Mutating a nanobody against a SpoVT-AbrB domain-containing protein

The surface covered by this nanobody, on a SpoVT-AbrB domain-containing protein from Chloroflexota, combined a hydrophobic patch with glutamates, glutamines and a serine. All structures and binding outcomes described here were computed predictions, and none was measured in an experiment.

Target sequence: MPQLEKGGKWVFGWSIVGVGGEIAIPPAAFSEYGFRVGSEVLFLRGSRRSGGLIIGLPERLAQSKISLQSRVIEQGCIEAGGRIKIPEIAGVNPGSRLLVVRGSRLALSFLAYGPIVEIAQNHPEIEIFV

Starting nanobody sequence: EVQLQASGGGLVQAGGSLRLSCAASGRPLIAGWYAWFRQAPGKEREFVTAIFWVDGETSYTDSVKGRFTISRDNAKNTVYLEMNSLKPEDTAVYYCATGRIRSISLLPRPELWDYWGQGTQVTVSS

The two are predicted to dock like this:
Amino acid sequence: MPQLEKGGKWVFGWSIVGVGGEIAIPPAAFSEYGFRVGSEVLFLRGSRRSGGLIIGLPERLAQSKISLQSRVIEQGCIEAGGRIKIPEIAGVNPGSRLLVVRGSRLALSFLAYGPIVEIAQNHPEIEIFV
Amino acid sequence: EVQLQASGGGLVQAGGSLRLSCAASGRPLIAGWYAWFRQAPGKEREFVTAIFWVDGETSYTDSVKGRFTISRDNAKNTVYLEMNSLKPEDTAVYYCATGRIRSISLLPRPELWDYWGQGTQVTVSS
């Protein structure tokens, strides 16, 4: 399950955007990225090729070698159950299914479309989090 | 909401130094810029410098480059302005501000900043 193709990204699962715009962070990703209930996180813009968004802790993202000021779109707080409200500026609608992958060791990626999302649709064993 | 408290102003001779502090309380804006602006008597409020909280990226107006340094202390939620080689034209009320500024070219526009602290007076005598 973690890698859908040799050398590809590690897949944590699918997350469904709720009616209120909230999303659950898969437990394995939650642990790996050091998230805690109450953590303040940053939302970064997803790539043009995959859409979605990226979520990371400020202290980890500060280790990035690229300028963050042009990439950060919003901040948020992790709520009970490992849930977080997605900012409207991210352009992700309720009911959307996002593929949760290890983007880098610094930040967690939530992909809306693209090659790996298309591959993942053929893998029913991938866990779905609501 | 974030609340800002500027301090450290005073009277200093030309060529001297001062350090200003801007303490952030409440819910600090971590996805934003923190800036110093200043306003001299009879003039419009002007941009001095800013720092992006997360990674410490900085921007300075030309007239203070090499003389002023902005920094932040994450543990104290505080932004500092170290002012060296002060000149009489640096005399002004200094204000700290924070906001989600989308482009570095927009930093000098005071109307785009969401939260402002009270000013602190800096007076540089000749």
């Amino acid at each position: 399950m973690p890698q859908l193709e040799k050398g590809g990204k590690w897949v944590f699962g699918w997350s469904i955007v709720g009616v209120g715009g909230e999303i659950a962070i898969p437990p394995a990703a939650f642990s790996e990225y050091g998230f805690r209930v109450g953590s303040e996180v940053l939302f970064l813009r997803g790539s043009r090729r995959s859409g979605g968004l990226i979520i990371g802790l400020p202290e980890r993202l500060a280790q990035s070698k690229i300028s963050l000021q042009s990439r950060v779109i919003e901040q948020g707080c992790i709520e009970a159950g490992g849930r977080i409200k997605i900012p409207e500026i991210a352009g992700v609608n309720p009911g959307s299914r996002l593929l949760v992958v290890r983007g880098s060791r610094l930040a967690l990626s939530f992909l809306a479309y693209g090659p790996i999302v298309e591959i993942a649709q053929n893998h029913p064993e991938i866990e779905i989090f609501v | 909401e974030v609340q800002l408290q500027a301090s450290g102003g005073g009277l200093v001779q030309a060529g001297g130094s001062l350090r200003l502090s801007c303490a952030a309380s409440g819910r600090p804006l971590i996805a934003g810029w923190y800036a110093w602006f200043r306003q001299a008597p009879g003039k419009e409020r002007e941009f001095v410098t800013a720092i992006f909280w997360v990674d410490g990226e900085t921007s300075y107006t030309d007239s203070v480059k090499g003389r002023f340094t902005i920094s932040r202390d994450n543990a104290k939620n505080t932004v500092y302005l170290e002012m060296n080689s002060l000149k009489p034209e640096d005399t002004a009320v200094y204000y700290c501000a924070t906001g989600r500024i989308r482009s570095i070219s927009l930093l000098p526009r005071p109307e785009l900043w969401d939260y402002w602290g009270q000013g602190t007076q800096v007076t540089v005598s000749s």

Residues are numbered sequentially along each chain, not by an antibody scheme. The target's nonpolar residues at the site included L42 on a strand, P58, L61 and A62 in helical structure, and L68 and V72 in loops. Its polar residues included E40, E74 and Q75 on strands, along with S67 and Q69. The nanobody met this surface with its three binding loops, CDR1, CDR2 and CDR3. Each design was made by mutating the best nanobody so far, called the working design, and was compared with it.

1. R27Y+D55L sharply lowered the predicted affinity of the starting binder. In CDR1, R27 had formed a salt bridge with target E40. In CDR2, D55 had rested against target L68 and hydrogen-bonded to its backbone. Tyrosine lacks the charge for the first interaction and a leucine side chain cannot hydrogen-bond, so either loss may have mattered. The variant could not be placed reliably on the target, and the start remained the working design.

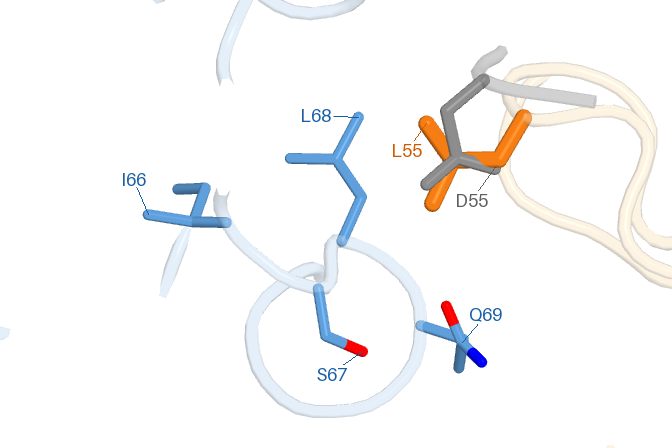
D55L is shown with the old side chain in gray, the new one in orange, and target I66, S67, L68 and Q69 in blue. Here and below, any dashes link polar atoms that lie close in one sampled model; the discussion ignores those that don't recur across predictions.

2. Introducing P28G+W33R+F52R+V54I brought a steep decline in predicted binding. In CDR1, P28 had only grazed target Q75, while W33 lay against target Q69. In CDR2, F52 had covered target L68, Q69 and V72, and V54 had met target L42, A62 and L68. Trading two aromatic rings for charged chains plausibly spoiled this packing, but no dependable complex emerged to confirm it. The mutations were dropped.

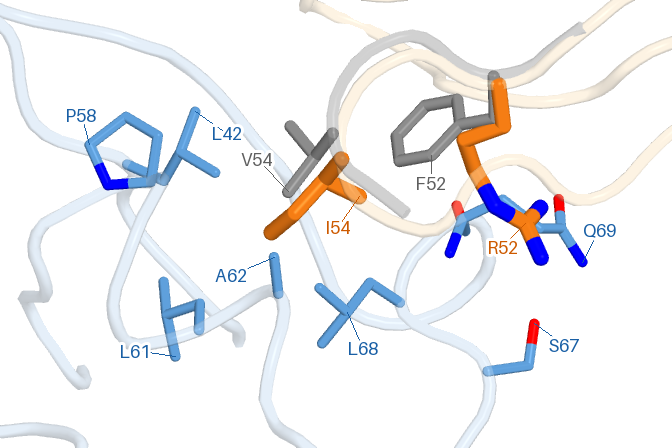
V54I and F52R are overlaid on the earlier design's pose, near target L42, A62, L68 and Q69.

3. Taken together, I30L+E57G appeared to disfavor modelled binding strongly. I30 in CDR1 had nestled against target L42 and Q75, with a backbone hydrogen bond to the latter, and E57 in CDR2 had hydrogen-bonded to target S67. Leucine branches differently from isoleucine, while glycine removes the side chain and loosens the backbone. Either could explain why the binding position became uncertain, and neither was kept.

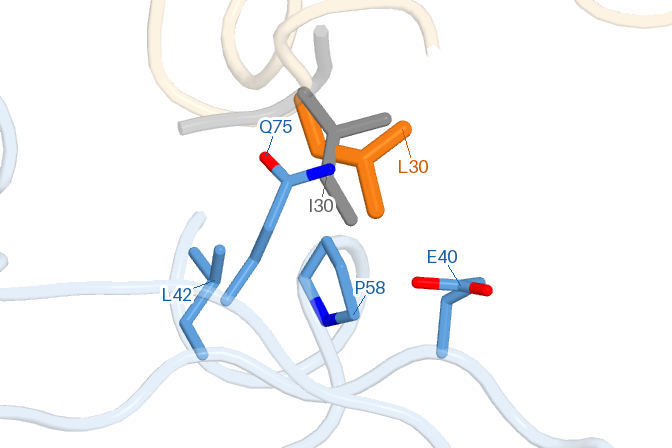
I30L is shown beside target E40, L42, P58 and Q75.

4. For I30M+E57Y, the computed verdict was strongly destabilizing for binding. The same contacts with target L42, Q75 and S67 were at stake. Methionine is more flexible than isoleucine, and tyrosine puts a bulky neutral ring in place of a carboxylate. With no trustworthy structure and both positions changed again, the cause stayed unresolved. The working design stood.

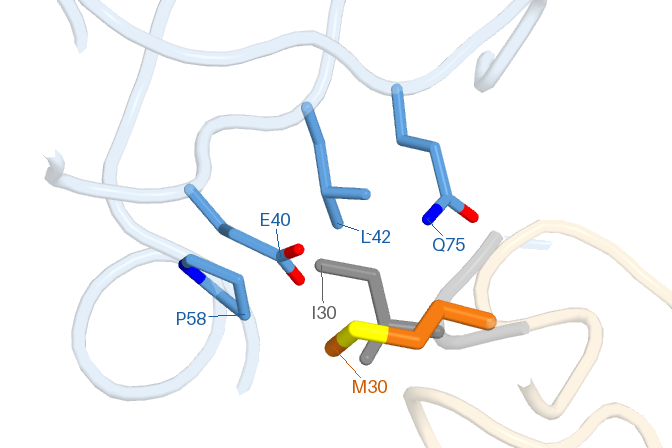
I30M appears with target E40, L42, P58 and Q75.

5. With P28T+I30N+V54Y+R102F, the predicted affinity fell a long way. Binder P28 had brushed target Q75, and R102 in CDR3 had skimmed target Q69, V72, I73 and I89. Binder I30 and V54 had made firmer contact, both against target L42, where a polar asparagine or a much larger tyrosine may have fitted poorly. The new contacts could not be determined, and the set was discarded.

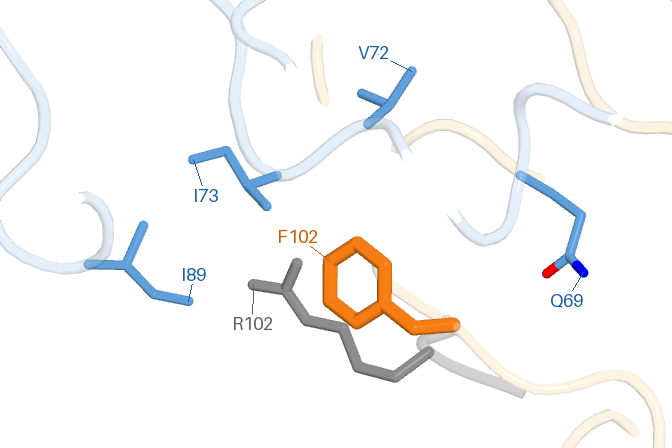
R102F is overlaid on the earlier design's pose, near target Q69, V72, I73 and I89.

6. Applied to this binder, E57D+R102T was predicted to be detrimental to binding, though less severely than the preceding changes. Aspartate retained the kind of acidic group with which binder E57 had reached target S67. Threonine removed the length and charge of R102, which had touched the target only lightly. No clear binding arrangement was available to explain the decline, and the pair was set aside.

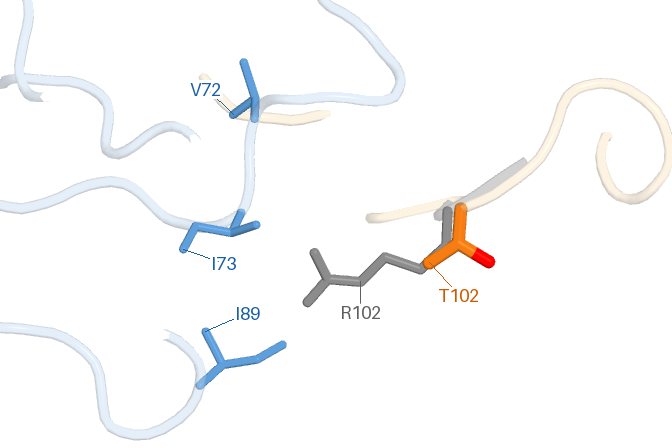
R102T is shown near target V72, I73 and I89.

7. I101P+D114E raised the predicted affinity. Neither CDR3 position held a persistent contact with the target before or after, so direct contacts did not explain the gain. Proline restricts the backbone and may have favored a useful loop shape, but its effect could not be separated from that of the longer acid at 114. Both mutations entered the working design.

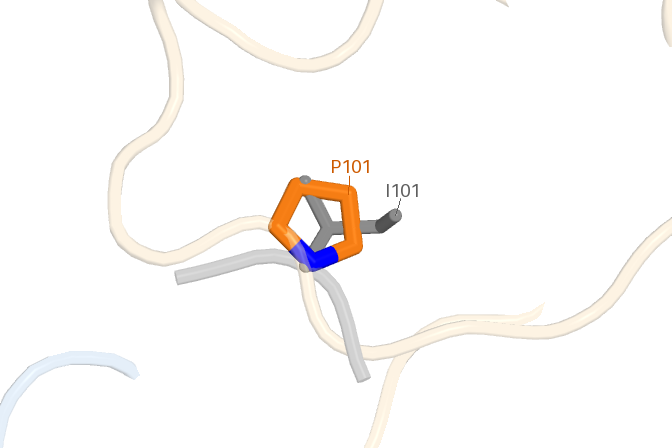
I101P is shown with no target residue close enough to be drawn.

8. Introducing R27K+D55F gave a large drop in expected binding. Lysine kept the positive charge that binder R27 had offered target E40, but with less reach and fewer hydrogen-bond donors. Phenylalanine offered more nonpolar surface than binder D55 but could not reproduce its hydrogen bond to the backbone of target L68. The modelled complex was too uncertain to assign the loss to either mutation, and the pair was rejected.

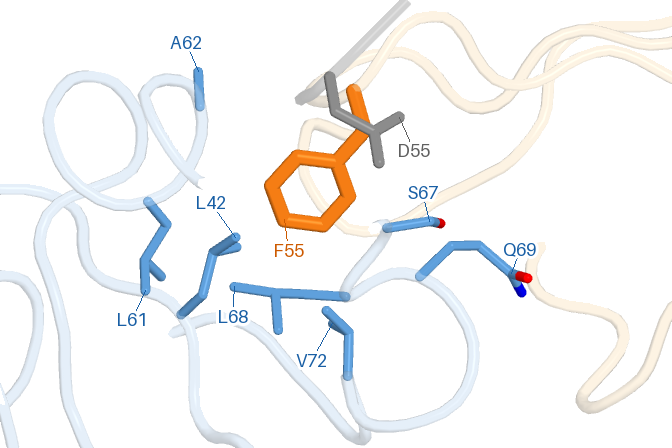
D55F appears among target L42, L61, A62, S67, L68, Q69 and V72.

9. As a group, L29I+A31Y+F52L+E57T appeared to weigh heavily against predicted binding. In CDR1, L29 had scarcely reached target Q75, whereas A31 sat against target E74 and Q75 and made a backbone hydrogen bond to Q75. Tyrosine may have crowded that close approach. In CDR2, the mutations removed the ring lying on target L68, Q69 and V72 and the acid bonded to target S67. No reliable placement resulted, and nothing was carried forward.

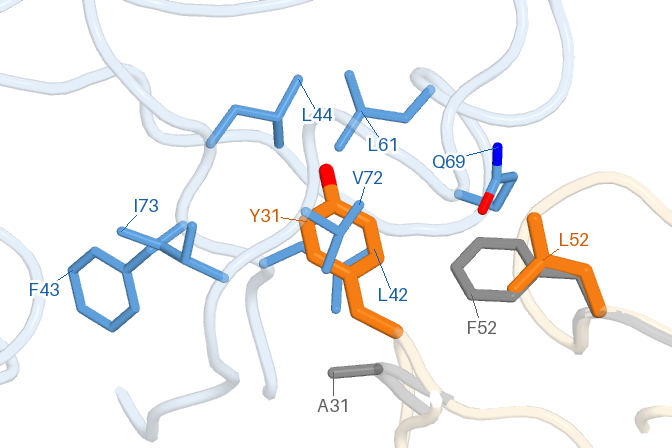
A31Y and F52L are overlaid on the earlier design's pose, with target residues including L42, L61, Q69, V72 and I73.

10. The prediction for P28T+F52R was a major destabilization of binding. In the working design, P28 made a backbone hydrogen bond to target Q75, and F52 still lay on target L68, Q69 and V72. Burying arginine against leucine and valine is generally costly, which made F52R a plausible cause, although it was not tested alone and the variant's position was unclear. The working design was unchanged.

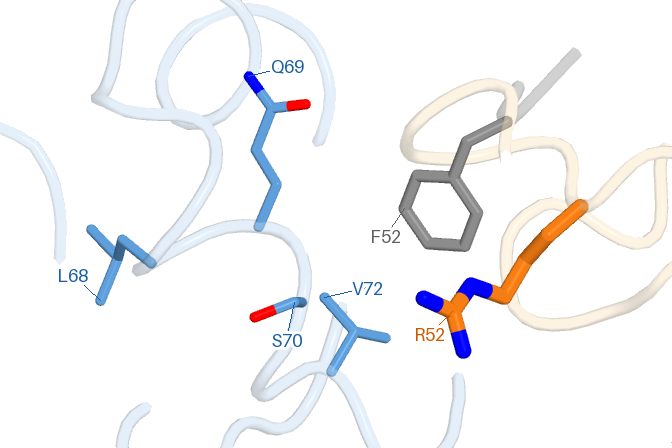
F52R is shown beside target L68, Q69, S70 and V72.

11. With D55F+E57D, the computed affinity rose. Binder position 55 gave up its hydrogen bond to the backbone of target L68, and the new ring spread across target L61, S67, L68 and Q69. Binder F52 and V54 lost their packing against L68, while the shorter D57 preserved the hydrogen bond to target S67. Burying more nonpolar surface probably outweighed the losses. Each mutation had earlier been part of a losing pair, which cast suspicion on their former partners, R27K and R102T, although F55 and D57 may also have depended on each other. Both joined the working design.

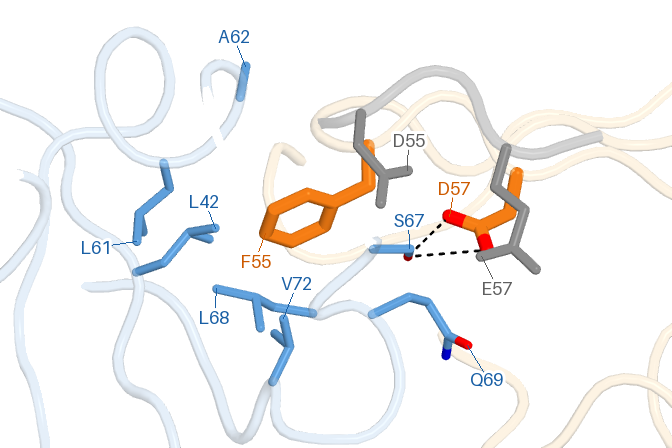
D55F and E57D are shown with target L42, L61, A62, S67, L68, Q69 and V72.

12. Applied to the new working design, R27Y+R102Q was predicted to be highly detrimental to binding. Binder R27 had lain against target E40 in a salt bridge, and R102 by now hydrogen-bonded to the backbone of target I73. Both replacements removed a positive charge, and the variant, which found no well-defined position, was dropped. Every design that changed R27 had fared badly, suggesting a preference for arginine opposite E40, though other mutations were always present.

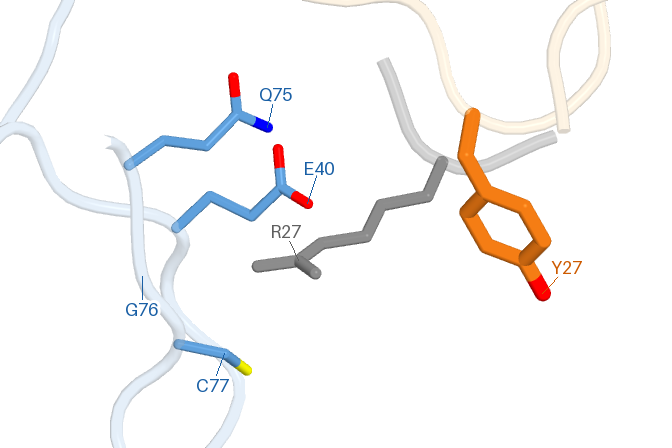
R27Y appears beside target E40, Q75, G76 and C77.

13. P28L+V54A+G99A+R102M increased the modelled affinity. Binder L28 retained the backbone hydrogen bond to target Q75, and position 99 in CDR3 remained without a lasting target contact. V54 had pressed against target L42, P58 and A62, whereas A54 merely brushed L42. Binder M102 only grazed target Q69, losing the hydrogen bond to I73, and the salt bridge from binder R100 to target E74 also disappeared. In exchange, binder F55 left target S67 and gained L42 and V72, and binder P101 came to rest on V72. The smaller alanine may have let F55 settle further into the hydrophobic patch, but no single mutation could be credited. All four were carried forward.

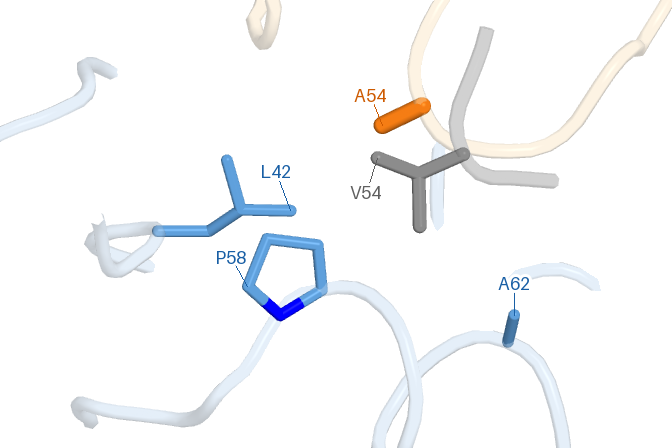
V54A is shown near target L42, P58 and A62.

14. Introducing L29T+I30E+F55V+P101A produced a severe decline in predicted binding. Binder L29 had been marginal, but I30 now lay against target E40 while keeping its backbone hydrogen bond to Q75, so glutamate risked charge repulsion. Valine was probably too small to replace binder F55 across target L42, L61, A62, L68, Q69 and V72. Alanine removed the proline ring that met target V72 and I73. No credible complex distinguished these explanations, and the set was discarded.

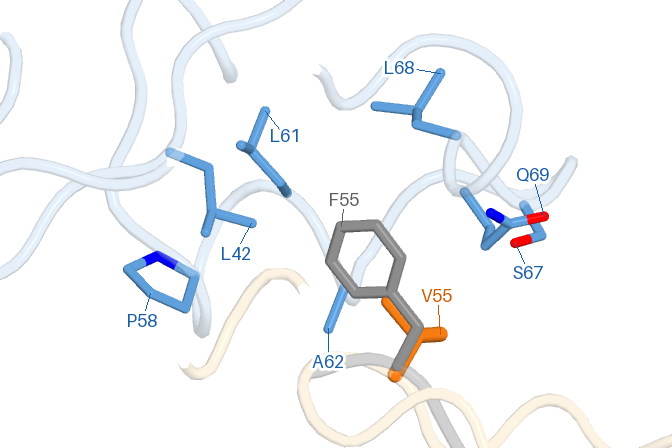
F55V is overlaid on the earlier design's pose, near target L42, L61, A62, L68 and Q69.

15. As a pair, F55H+R100N appeared strongly unfavorable for computed binding. R100 in CDR3 had retained only a glancing contact with target E74, whereas binder F55 covered the hydrophobic patch. Histidine is aromatic but smaller and more polar, so it probably suited target L42, L61, L68 and V72 less well. The variant's placement was uncertain, and a contribution from R100N could not be excluded. Neither mutation was kept.

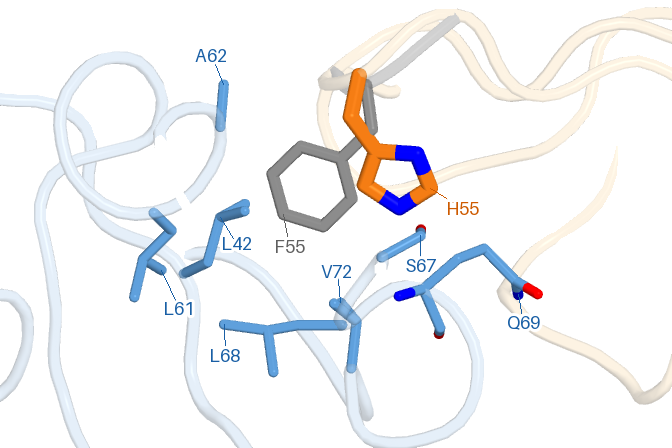
F55H appears among target L42, L61, A62, S67, L68, Q69 and V72.

The best design overall was design 13, which carried P28L+V54A+D55F+E57D+G99A+I101P+R102M+D114E. It was predicted to bind far better than the start, and its interface was modelled with confidence.

Final nanobody sequence: EVQLQASGGGLVQAGGSLRLSCAASGRLLIAGWYAWFRQAPGKEREFVTAIFWAFGDTSYTDSVKGRFTISRDNAKNTVYLEMNSLKPEDTAVYYCATARPMSISLLPRPELWEYWGQGTQVTVSS

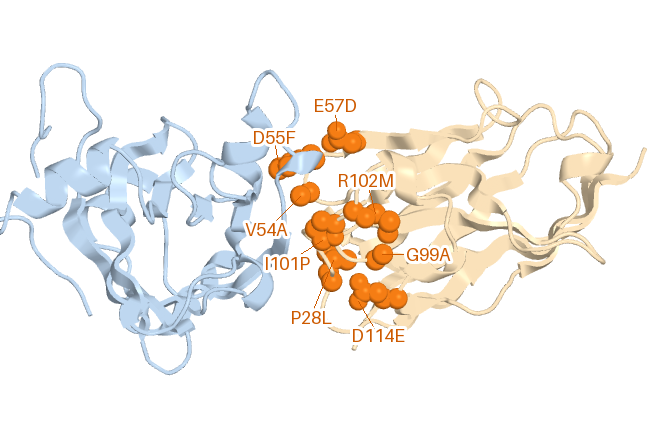
The whole final complex is shown with the target in pale blue, the binder in pale orange, and side chains that differ from the start as orange spheres.

Against this target, the predictions favored a large nonpolar ring at binder position 55, with phenylalanine spanning target L42, L61, A62, L68, Q69 and V72 and a small alanine beside it at 54. Around that core, the binder's aromatic W33 and F52 lay on target Q69, F52 also reached V72, and the compact P101 covered target V72 and I73. Polar contacts completed the site: arginine at binder 27 paired with target E40, and an acid at 57 hydrogen-bonded to target S67. Binder positions 28, 30 and 31 held target Q75 through backbone hydrogen bonds, with isoleucine retained at 30 and alanine at 31. The contacts from binder R100 to target E74 and from R102 to target I73 could be given up in a design that gained nonpolar packing.

The predictions disfavored designs that replaced binder R27 or I30, put bulk at 31, removed the rings at 33 or 52, or made F55 smaller or more polar. Because those mutations always came with others, each is a risk to avoid rather than a proven cause of weaker predicted binding.